# Mutations in a minibinder against a DUF4377 domain-containing protein

The target was a DUF4377 domain-containing protein from Neisseria animaloris.

Target sequence: MNIFHKLTCLLTVAAGACTVSPASSDIYWVSGTKAECSAGAGKMMCLRVSKHPDLQQADWQYFYAPIKGFVFEEGILKKIEVRKTELVPETVPADASSIRYTLVRELEKRPDNPELYR

Starting binder sequence: DAEEAINFGDFAIRLYRRSPRPGRATAEEALAALQRAQRRLTREYFRAVRDGEDGEELAEELRRLLVLVARVIRKLEADLSQ

A model of the two together, with the target as the first chain:
């Protein structure tokens, strides 16, 4: 099941089929610093991710899920491509997300300079 | 959005399960966090249902997670009622 799969198939009854790829990869900017995130008294260090393509307009948000294959490097800003896969809850251990994020490729990395994208 | 609600719900459950014997104050905070997750997931569930066939797969995923969240909430409420 792909939660992005169904967004785009409404438009072209009369003009012929517009094929939109529903199994898209997402592009994330990942900050070179983690931040503490919490739910109740429980706390962990979370990745900080922006999905906005323009780094000058980055909207840094906590990213609560692991990304399989991703290697966090303190002080290094990374642009990555990720694939999302939904998992059946019965097969998901207590610590796993219902959505699995897998690194497809690392597109860019550079020294993190927060002055360039607040 | 629905993805963030799912990820937060999973996160809240994960943190609860890593603290198997919390004191009362910690259990109350875990309950509050899970109730917040439940409210967010429920809102996204109804939104997905309103999308009809286009939202069917998402609604089912949200429903499954809501069942799990509800079970954890019930256990916490029972423990706190002692």
């Amino acid at each position: 099941m792909n939660i992005f799969h169904k967004l785009t198939c409404l438009l072209t009854v009369a003009a012929g089929a517009c094929t939109v790829s529903p199994a898209s990869s997402d592009i994330y900017w990942v900050s070179g610093t983690k931040a503490e995130c919490s739910a109740g008294a429980g706390k962990m260090m979370c990745l900080r991710v922006s999905k906005h393509p323009d780094l000058q307009q980055a909207d840094w948000q906590y990213f609560y899920a692991p990304i399989k294959g991703f290697v966090f490097e303190e002080g290094i800003l990374k642009k990555i491509e990720v694939r999302k896969t939904e998992l059946v809850p019965e097969t998901v251990p207590a610590d796993a997300s219902s959505i699995r994020y897998t690194l497809v490729r690392e597109l860019e990395k550079r020294p993190d300079n927060p002055e360039l994208y607040r | 959005d629905a993805e963030e609600a799912i990820n937060f719900g999973d996160f809240a459950i994960r943190l609860y399960r890593r603290s198997p014997r919390p004191g009362r104050a910690t259990a109350e905070e875990a309950l509050a966090a899970l109730q917040r997750a439940q409210r967010r997931l429920t809102r996204e569930y109804f939104r997905a249902v309103r999308d009809g066939e286009d939202g069917e797969e998402l609604a089912e995923e949200l429903r499954r997670l809501l069942v799990l969240v509800a079970r954890v909430i019930r256990k916490l409420e029972a423990d706190l009622s002692q």

All structures and binding effects described here were computed, not measured.

(1) Predicted binding after E29Y and L68M was far weaker, and the starting design remained the baseline. Binder Glu29 had lain against target Gly40 and Ala41, hydrogen-bonding to the latter's backbone, while Leu68 had no consistent contact. The variant could not be placed reliably, so its contacts were unknown.

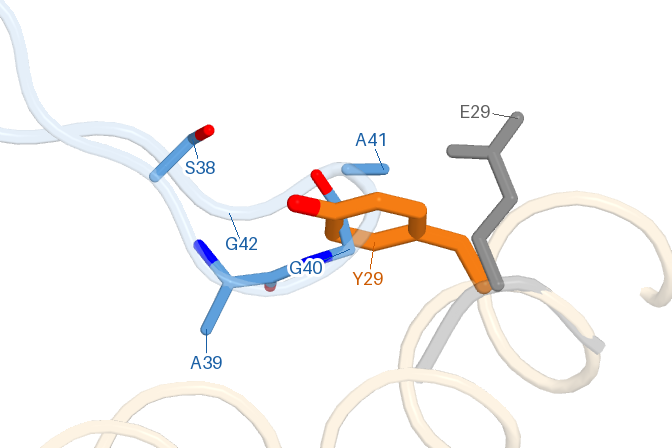
E29Y near target Ser38 to Gly42, with the variant overlaid on the earlier pose (old side chain gray, new orange, target blue). Dashes in these pictures mark polar contacts in a single prediction; the text goes by what most predictions agree on, which may be fewer bonds.

(2) With L15F and L68M, predicted binding was roughly preserved, and the baseline stood. In the binder's first helix, Phe15 met target Ala41 and Gly42, where leucine had met Ala39 and Gly42. Met68 grazed target Pro89. Its tolerance here suggested that E29Y had caused the preceding loss.

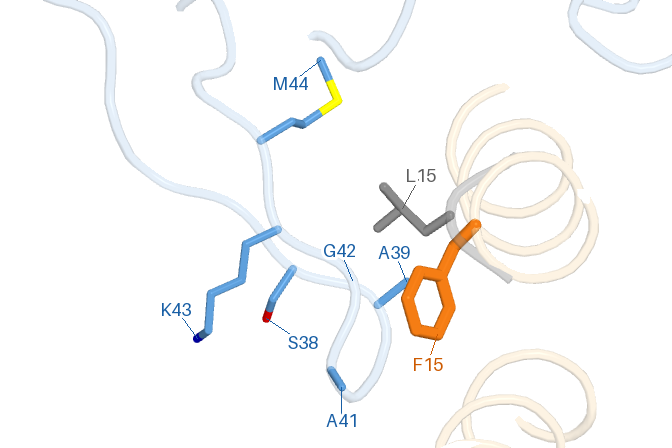
L15F beside target Ala39, Ala41 and Gly42.

(3) The predicted affinity conferred by I13V and P22E exceeded that of the baseline, and both were kept. Binder position 13 had no lasting target contact, and Glu22 only brushed target Ala41 and Gly42. The pose shifted, however, bringing third-helix Leu68 and Arg71 against target Glu86 and Pro89, respectively, while the first helix lost some contacts. This repositioning may have explained the gain.

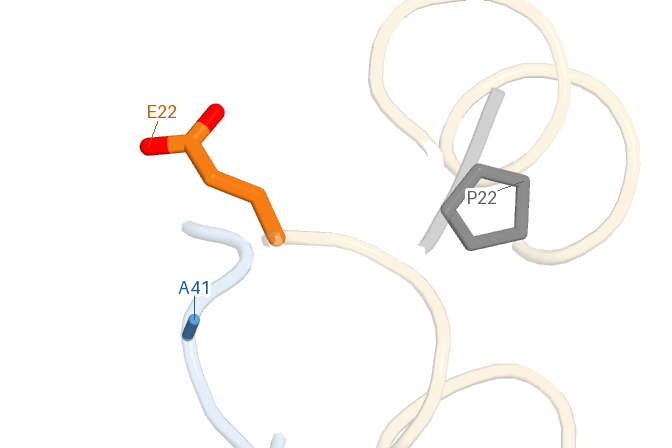
P22E near target Ala41, with the old binder overlaid on the new pose.

(4) Carrying L68M and K75R, the binder was predicted to attach more firmly, and this variant became the baseline. Met68 retained leucine's contacts with target Glu86 and Ile99, while Arg75 lost lysine's hydrogen bond to the target Ala94 backbone. Binder Phe11 and Arg14 both engaged target Tyr64, a possible source of the gain that could not be assigned to either mutation.

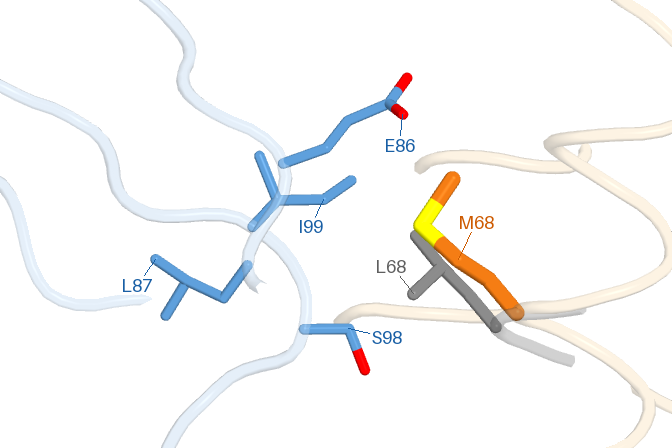
L68M beside target Glu86 and Ile99.

(5) With I6L and V72H, the target was expected to be held far more weakly, and both were discarded. Binder positions 6 and 72 made only glancing contact around target Ser98 and Ile99, before and after. Binder Arg14 lost its hydrogen bond to the target Tyr64 backbone, but the contacts did not readily explain so large a drop.

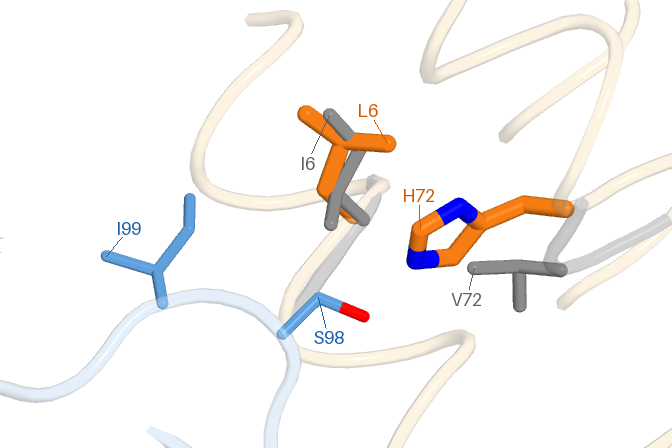
I6L and V72H near target Ser98 and Ile99.

(6) Modelled binding after M68R and R74A was much weaker, leaving the baseline unchanged. Binder Arg68 gained a salt bridge to target Glu86 and a hydrogen bond to the Leu87 backbone, but gave up methionine's contact with Ile99. Binder Arg64 lost its own bridge to Glu86, suggesting that one charge pair had merely replaced another. Position 74 stayed off the interface.

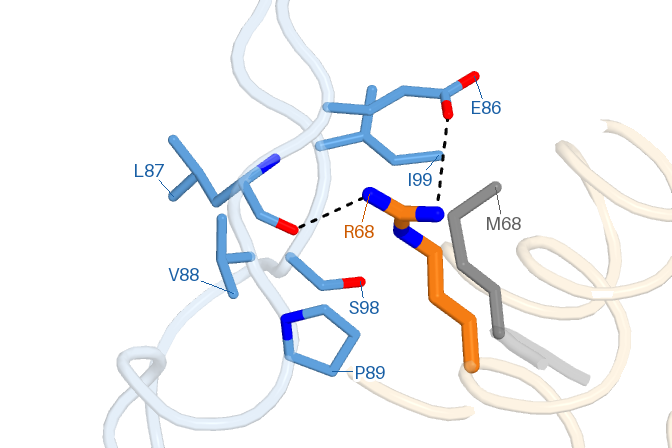
M68R beside target Glu86, Leu87 and Ile99.

(7) With D10S and T26V, predicted binding was diminished, and neither was kept. Binder Asp10 had hydrogen-bonded to both the backbone and side chain of target Ser98; the shorter serine lay against Ala96 and Ser97 without those bonds. Val26, lacking threonine's hydroxyl, lost a hydrogen bond to the target Ala39 backbone. Either loss could have mattered.

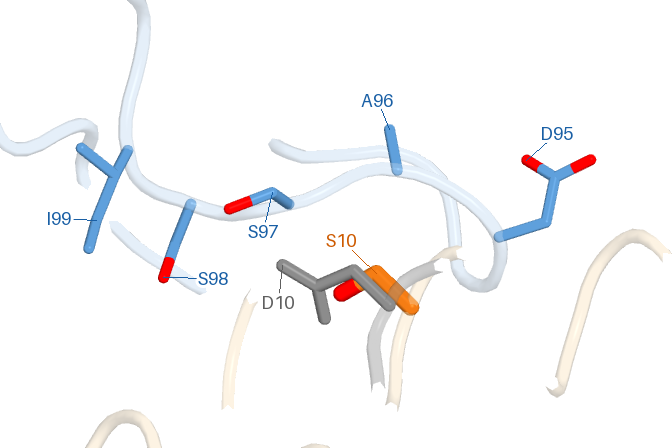
D10S along target Asp95 to Ile99.

(8) The computed affinity conferred by L15F and R75I surpassed that of the baseline, and both were carried forward. Binder Phe15 covered target Gly42 as well as Met44, while Ile75 settled against target Ala94, where arginine had only skimmed nearby residues. Broader nonpolar contact plausibly helped. Since L15F had appeared in a neutral variant earlier, any benefit from it probably depended on context.

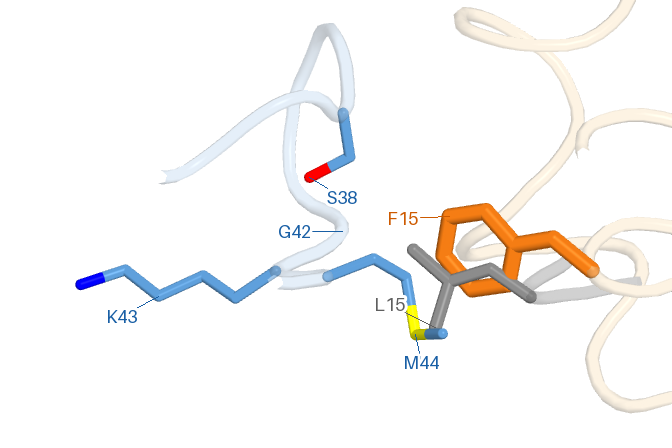
L15F beside target Gly42 and Met44.

(9) Carrying F8E and F15Q, the binder was predicted to attach far less firmly, and the baseline was retained. Binder Phe8 had rested against target Tyr64, and Phe15 against Gly42 and Met44. No dependable pose emerged, consistent with polar side chains being poor substitutes for one or both rings.

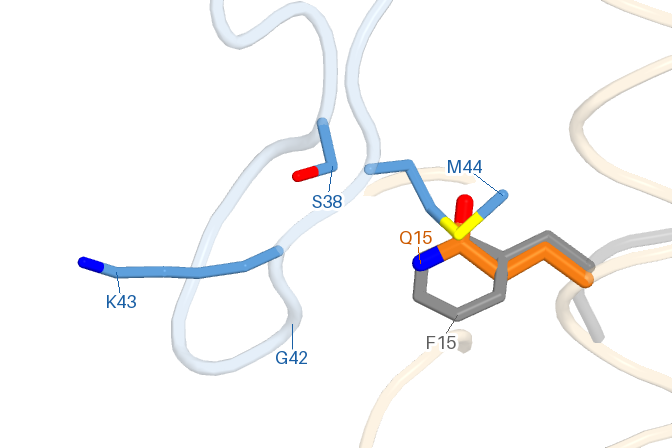
F15Q near target Gly42 and Met44, with the variant overlaid on the earlier pose.

(10) With E3M and M68N, the modelled hold on the target was much weaker, and both were dropped. Binder Met3 reached target Glu86 and Ile99 but forfeited glutamate's salt bridge to Lys84 and hydrogen bond to Tyr101. The shorter, polar Asn68 made only faint contacts, where methionine had fitted against target Glu86 and Ser98. Both changes may have contributed.

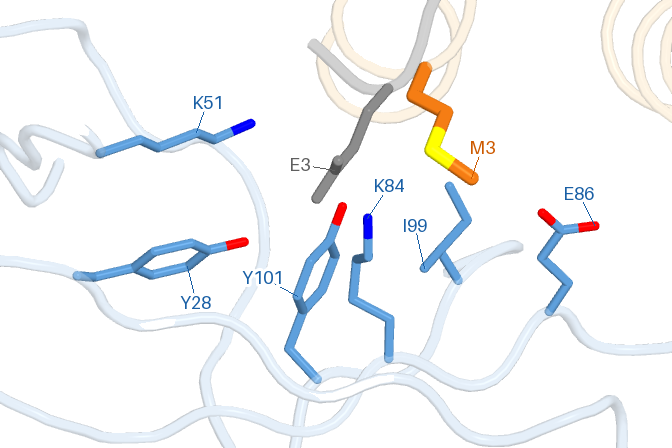
E3M among target Lys84, Glu86, Ile99 and Tyr101.

(11) Predicted binding after Q38R and V67A was stronger, giving a new baseline. Binder position 38 remained clear of the target, and Ala67 had less contact with target Pro89 than valine had. Binder Arg71 gained a hydrogen bond to the target Ala96 backbone. The smaller alanine may have let the third helix settle, although neither mutation was tested alone.

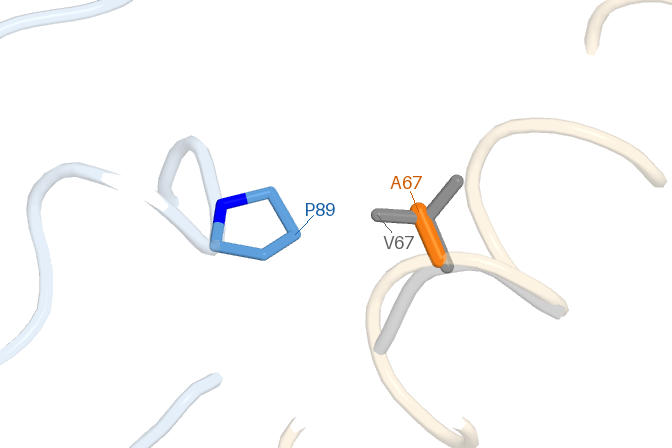
V67A beside target Pro89.

(12) With F11V and R17A, computed binding was greatly diminished, and the baseline stood. Binder Phe11 had spanned target Cys37, Met44, Cys46 and Tyr64, whereas valine reached only Met44. Ala17 lost arginine's marginal contact with target Ala94, and binder Ala25 and Glu29 parted from target Ala39. Underfilling the hydrophobic patch at position 11 was the likelier cause.

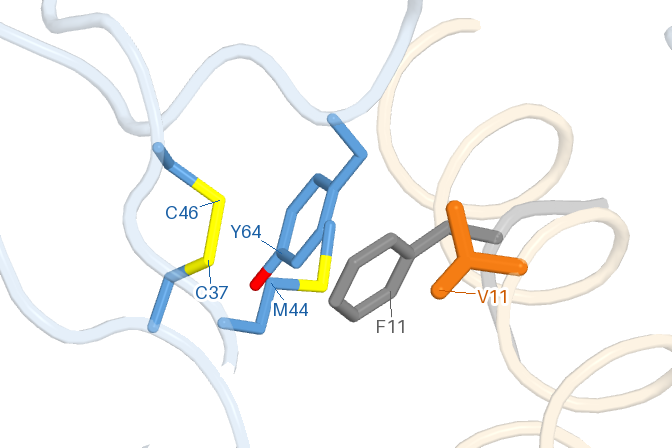
F11V facing target Cys37, Met44, Cys46 and Tyr64.

(13) The predicted affinity conferred by D10M and R18P trailed far behind the baseline, and both were rejected. Binder Met10 lay along target Asp95 to Ser97 without aspartate's hydrogen bonds to Ser98, and binder Arg14 lost its hold on Asp95 and Ser97. Pro18 gave up a light contact with target Met44 and, lacking a backbone amide hydrogen, may also have disturbed the first helix.

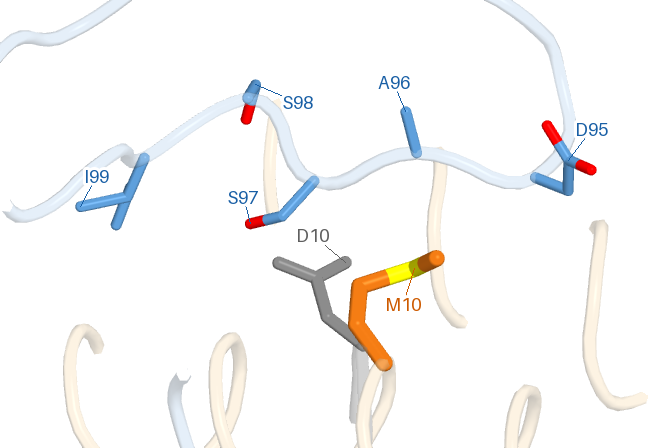
D10M along target Asp95 to Ile99.

(14) Carrying T26I and R71Y, the binder was expected to attach much less firmly, so neither was adopted. Binder Arg71 had hydrogen-bonded to target Ser98 and the Pro93 and Ala96 backbones. Tyrosine bonded instead to the Val92 backbone, probably a poor exchange for arginine's reach and multiple donors. Ile26, like valine earlier, lost the bond to target Ala39, and binder Phe11 separated from both nearby target cysteines.

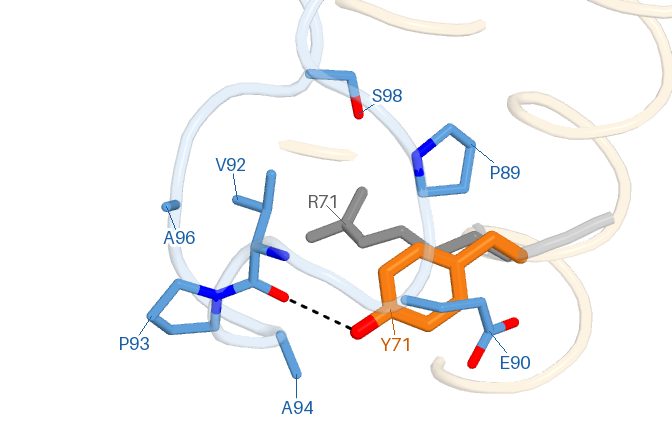
R71Y beside target Pro89, Val92, Pro93 and Ala96.

(15) With I6V and F15S, the target was predicted to be held more weakly, and the baseline was kept. Binder position 6 remained peripheral, but Ser15 lost phenylalanine's contacts with target Ser38, Gly42 and Met44. Together with the glutamine variant, this suggested a preference for a sizeable nonpolar side chain there.

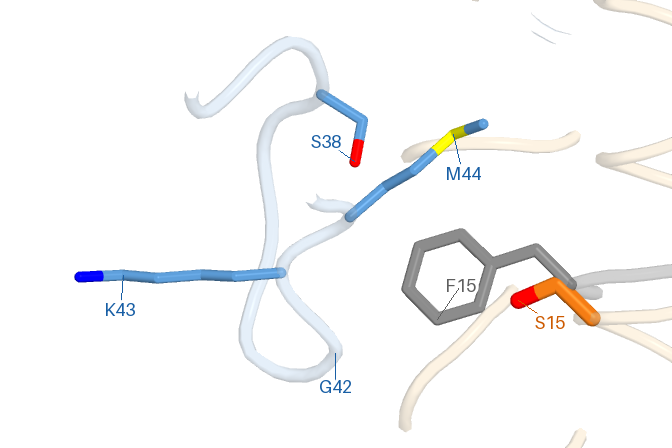
F15S near target Ser38, Gly42 and Met44.

(16) Modelled binding after D10N and R17I was far weaker, and both were discarded. Binder Asp10 had been bonded to target Ser98, and Arg17 had only grazed Ala94; the variant's placement was too uncertain to interpret. Asparagine is nearly the same size as aspartate, so the carboxylate itself may have mattered. However, both variants that replaced Arg17 fared badly, leaving its role open.

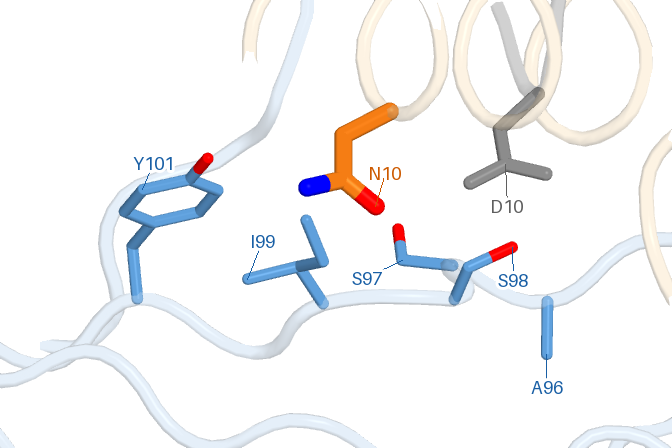
D10N near target Ser97 and Ser98, with the variant overlaid on the earlier pose.

(17) With E3W and E22S, predicted binding was reduced, and the baseline was unchanged. Binder Trp3 lay across target Lys84, Glu86 and Ile99 but lost the salt bridges to Lys51 and Lys84 and the hydrogen bond to Tyr101. Ser22 kept glutamate's slight contacts. As with methionine at position 3, added nonpolar contact apparently did not replace the charge pairing.

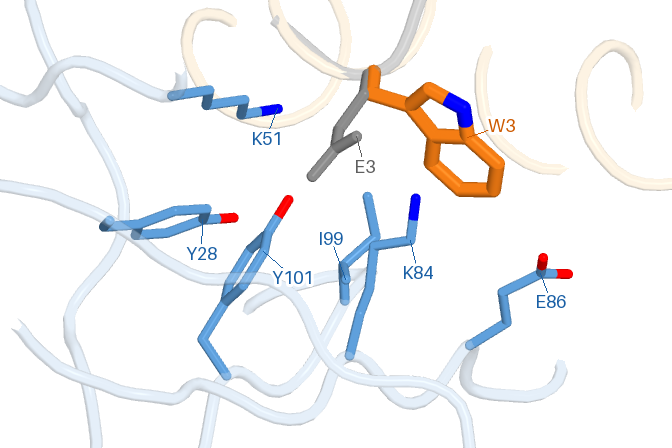
E3W among target Lys51, Lys84, Glu86, Ile99 and Tyr101.

The best design was variant 11, which carried I13V, L15F, P22E, Q38R, V67A, L68M and K75I relative to the start. Its predicted binding was far stronger than the starting design's, and its interface was modelled with confidence.

Final binder sequence: DAEEAINFGDFAVRFYRRSPREGRATAEEALAALQRARRRLTREYFRAVRDGEDGEELAEELRRLLAMVARVIRILEADLSQ

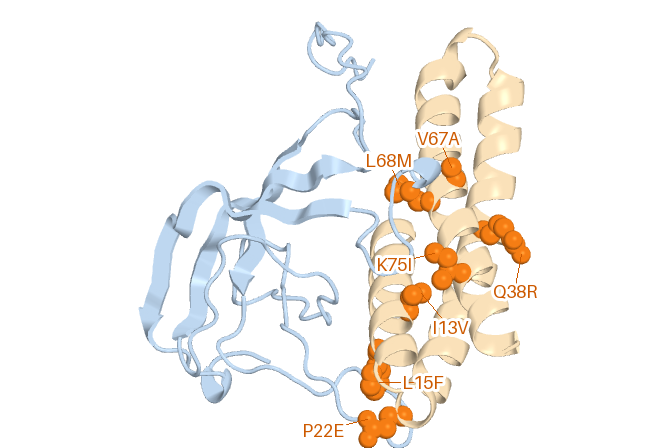
The final complex, with the target pale blue, the binder pale orange and side chains differing from the start as orange spheres.

Although mutations were only tested in pairs, the predictions favored a mixed interface. In the binder's first helix, they favored aromatic rings at positions 8, 11 and 15 over the target surface formed by Cys37, Gly42, Met44, Cys46 and Tyr64. They also favored acidic Glu3 facing target Lys51, Lys84 and Tyr101, and Asp10 bonded to Ser98, with binder Asn7 and Arg14 bonding to target Tyr101 and Ser97, respectively.

In the second helix, the preferred residues were Thr26, with its hydroxyl, and Glu29, both beside target Ala39. In the third, they were Arg64 paired with target Glu86, a small residue at 67, uncharged Met68, Arg71 bonding into the loop from Pro93 to Ser98, and nonpolar Ile75 against Ala94. The predictions argued against shrinking the aromatic residues or making them polar, removing either first-helix carboxylate, placing a charged or short polar residue at 68, and trading hydrogen bonds at 26 or 71 for bulk.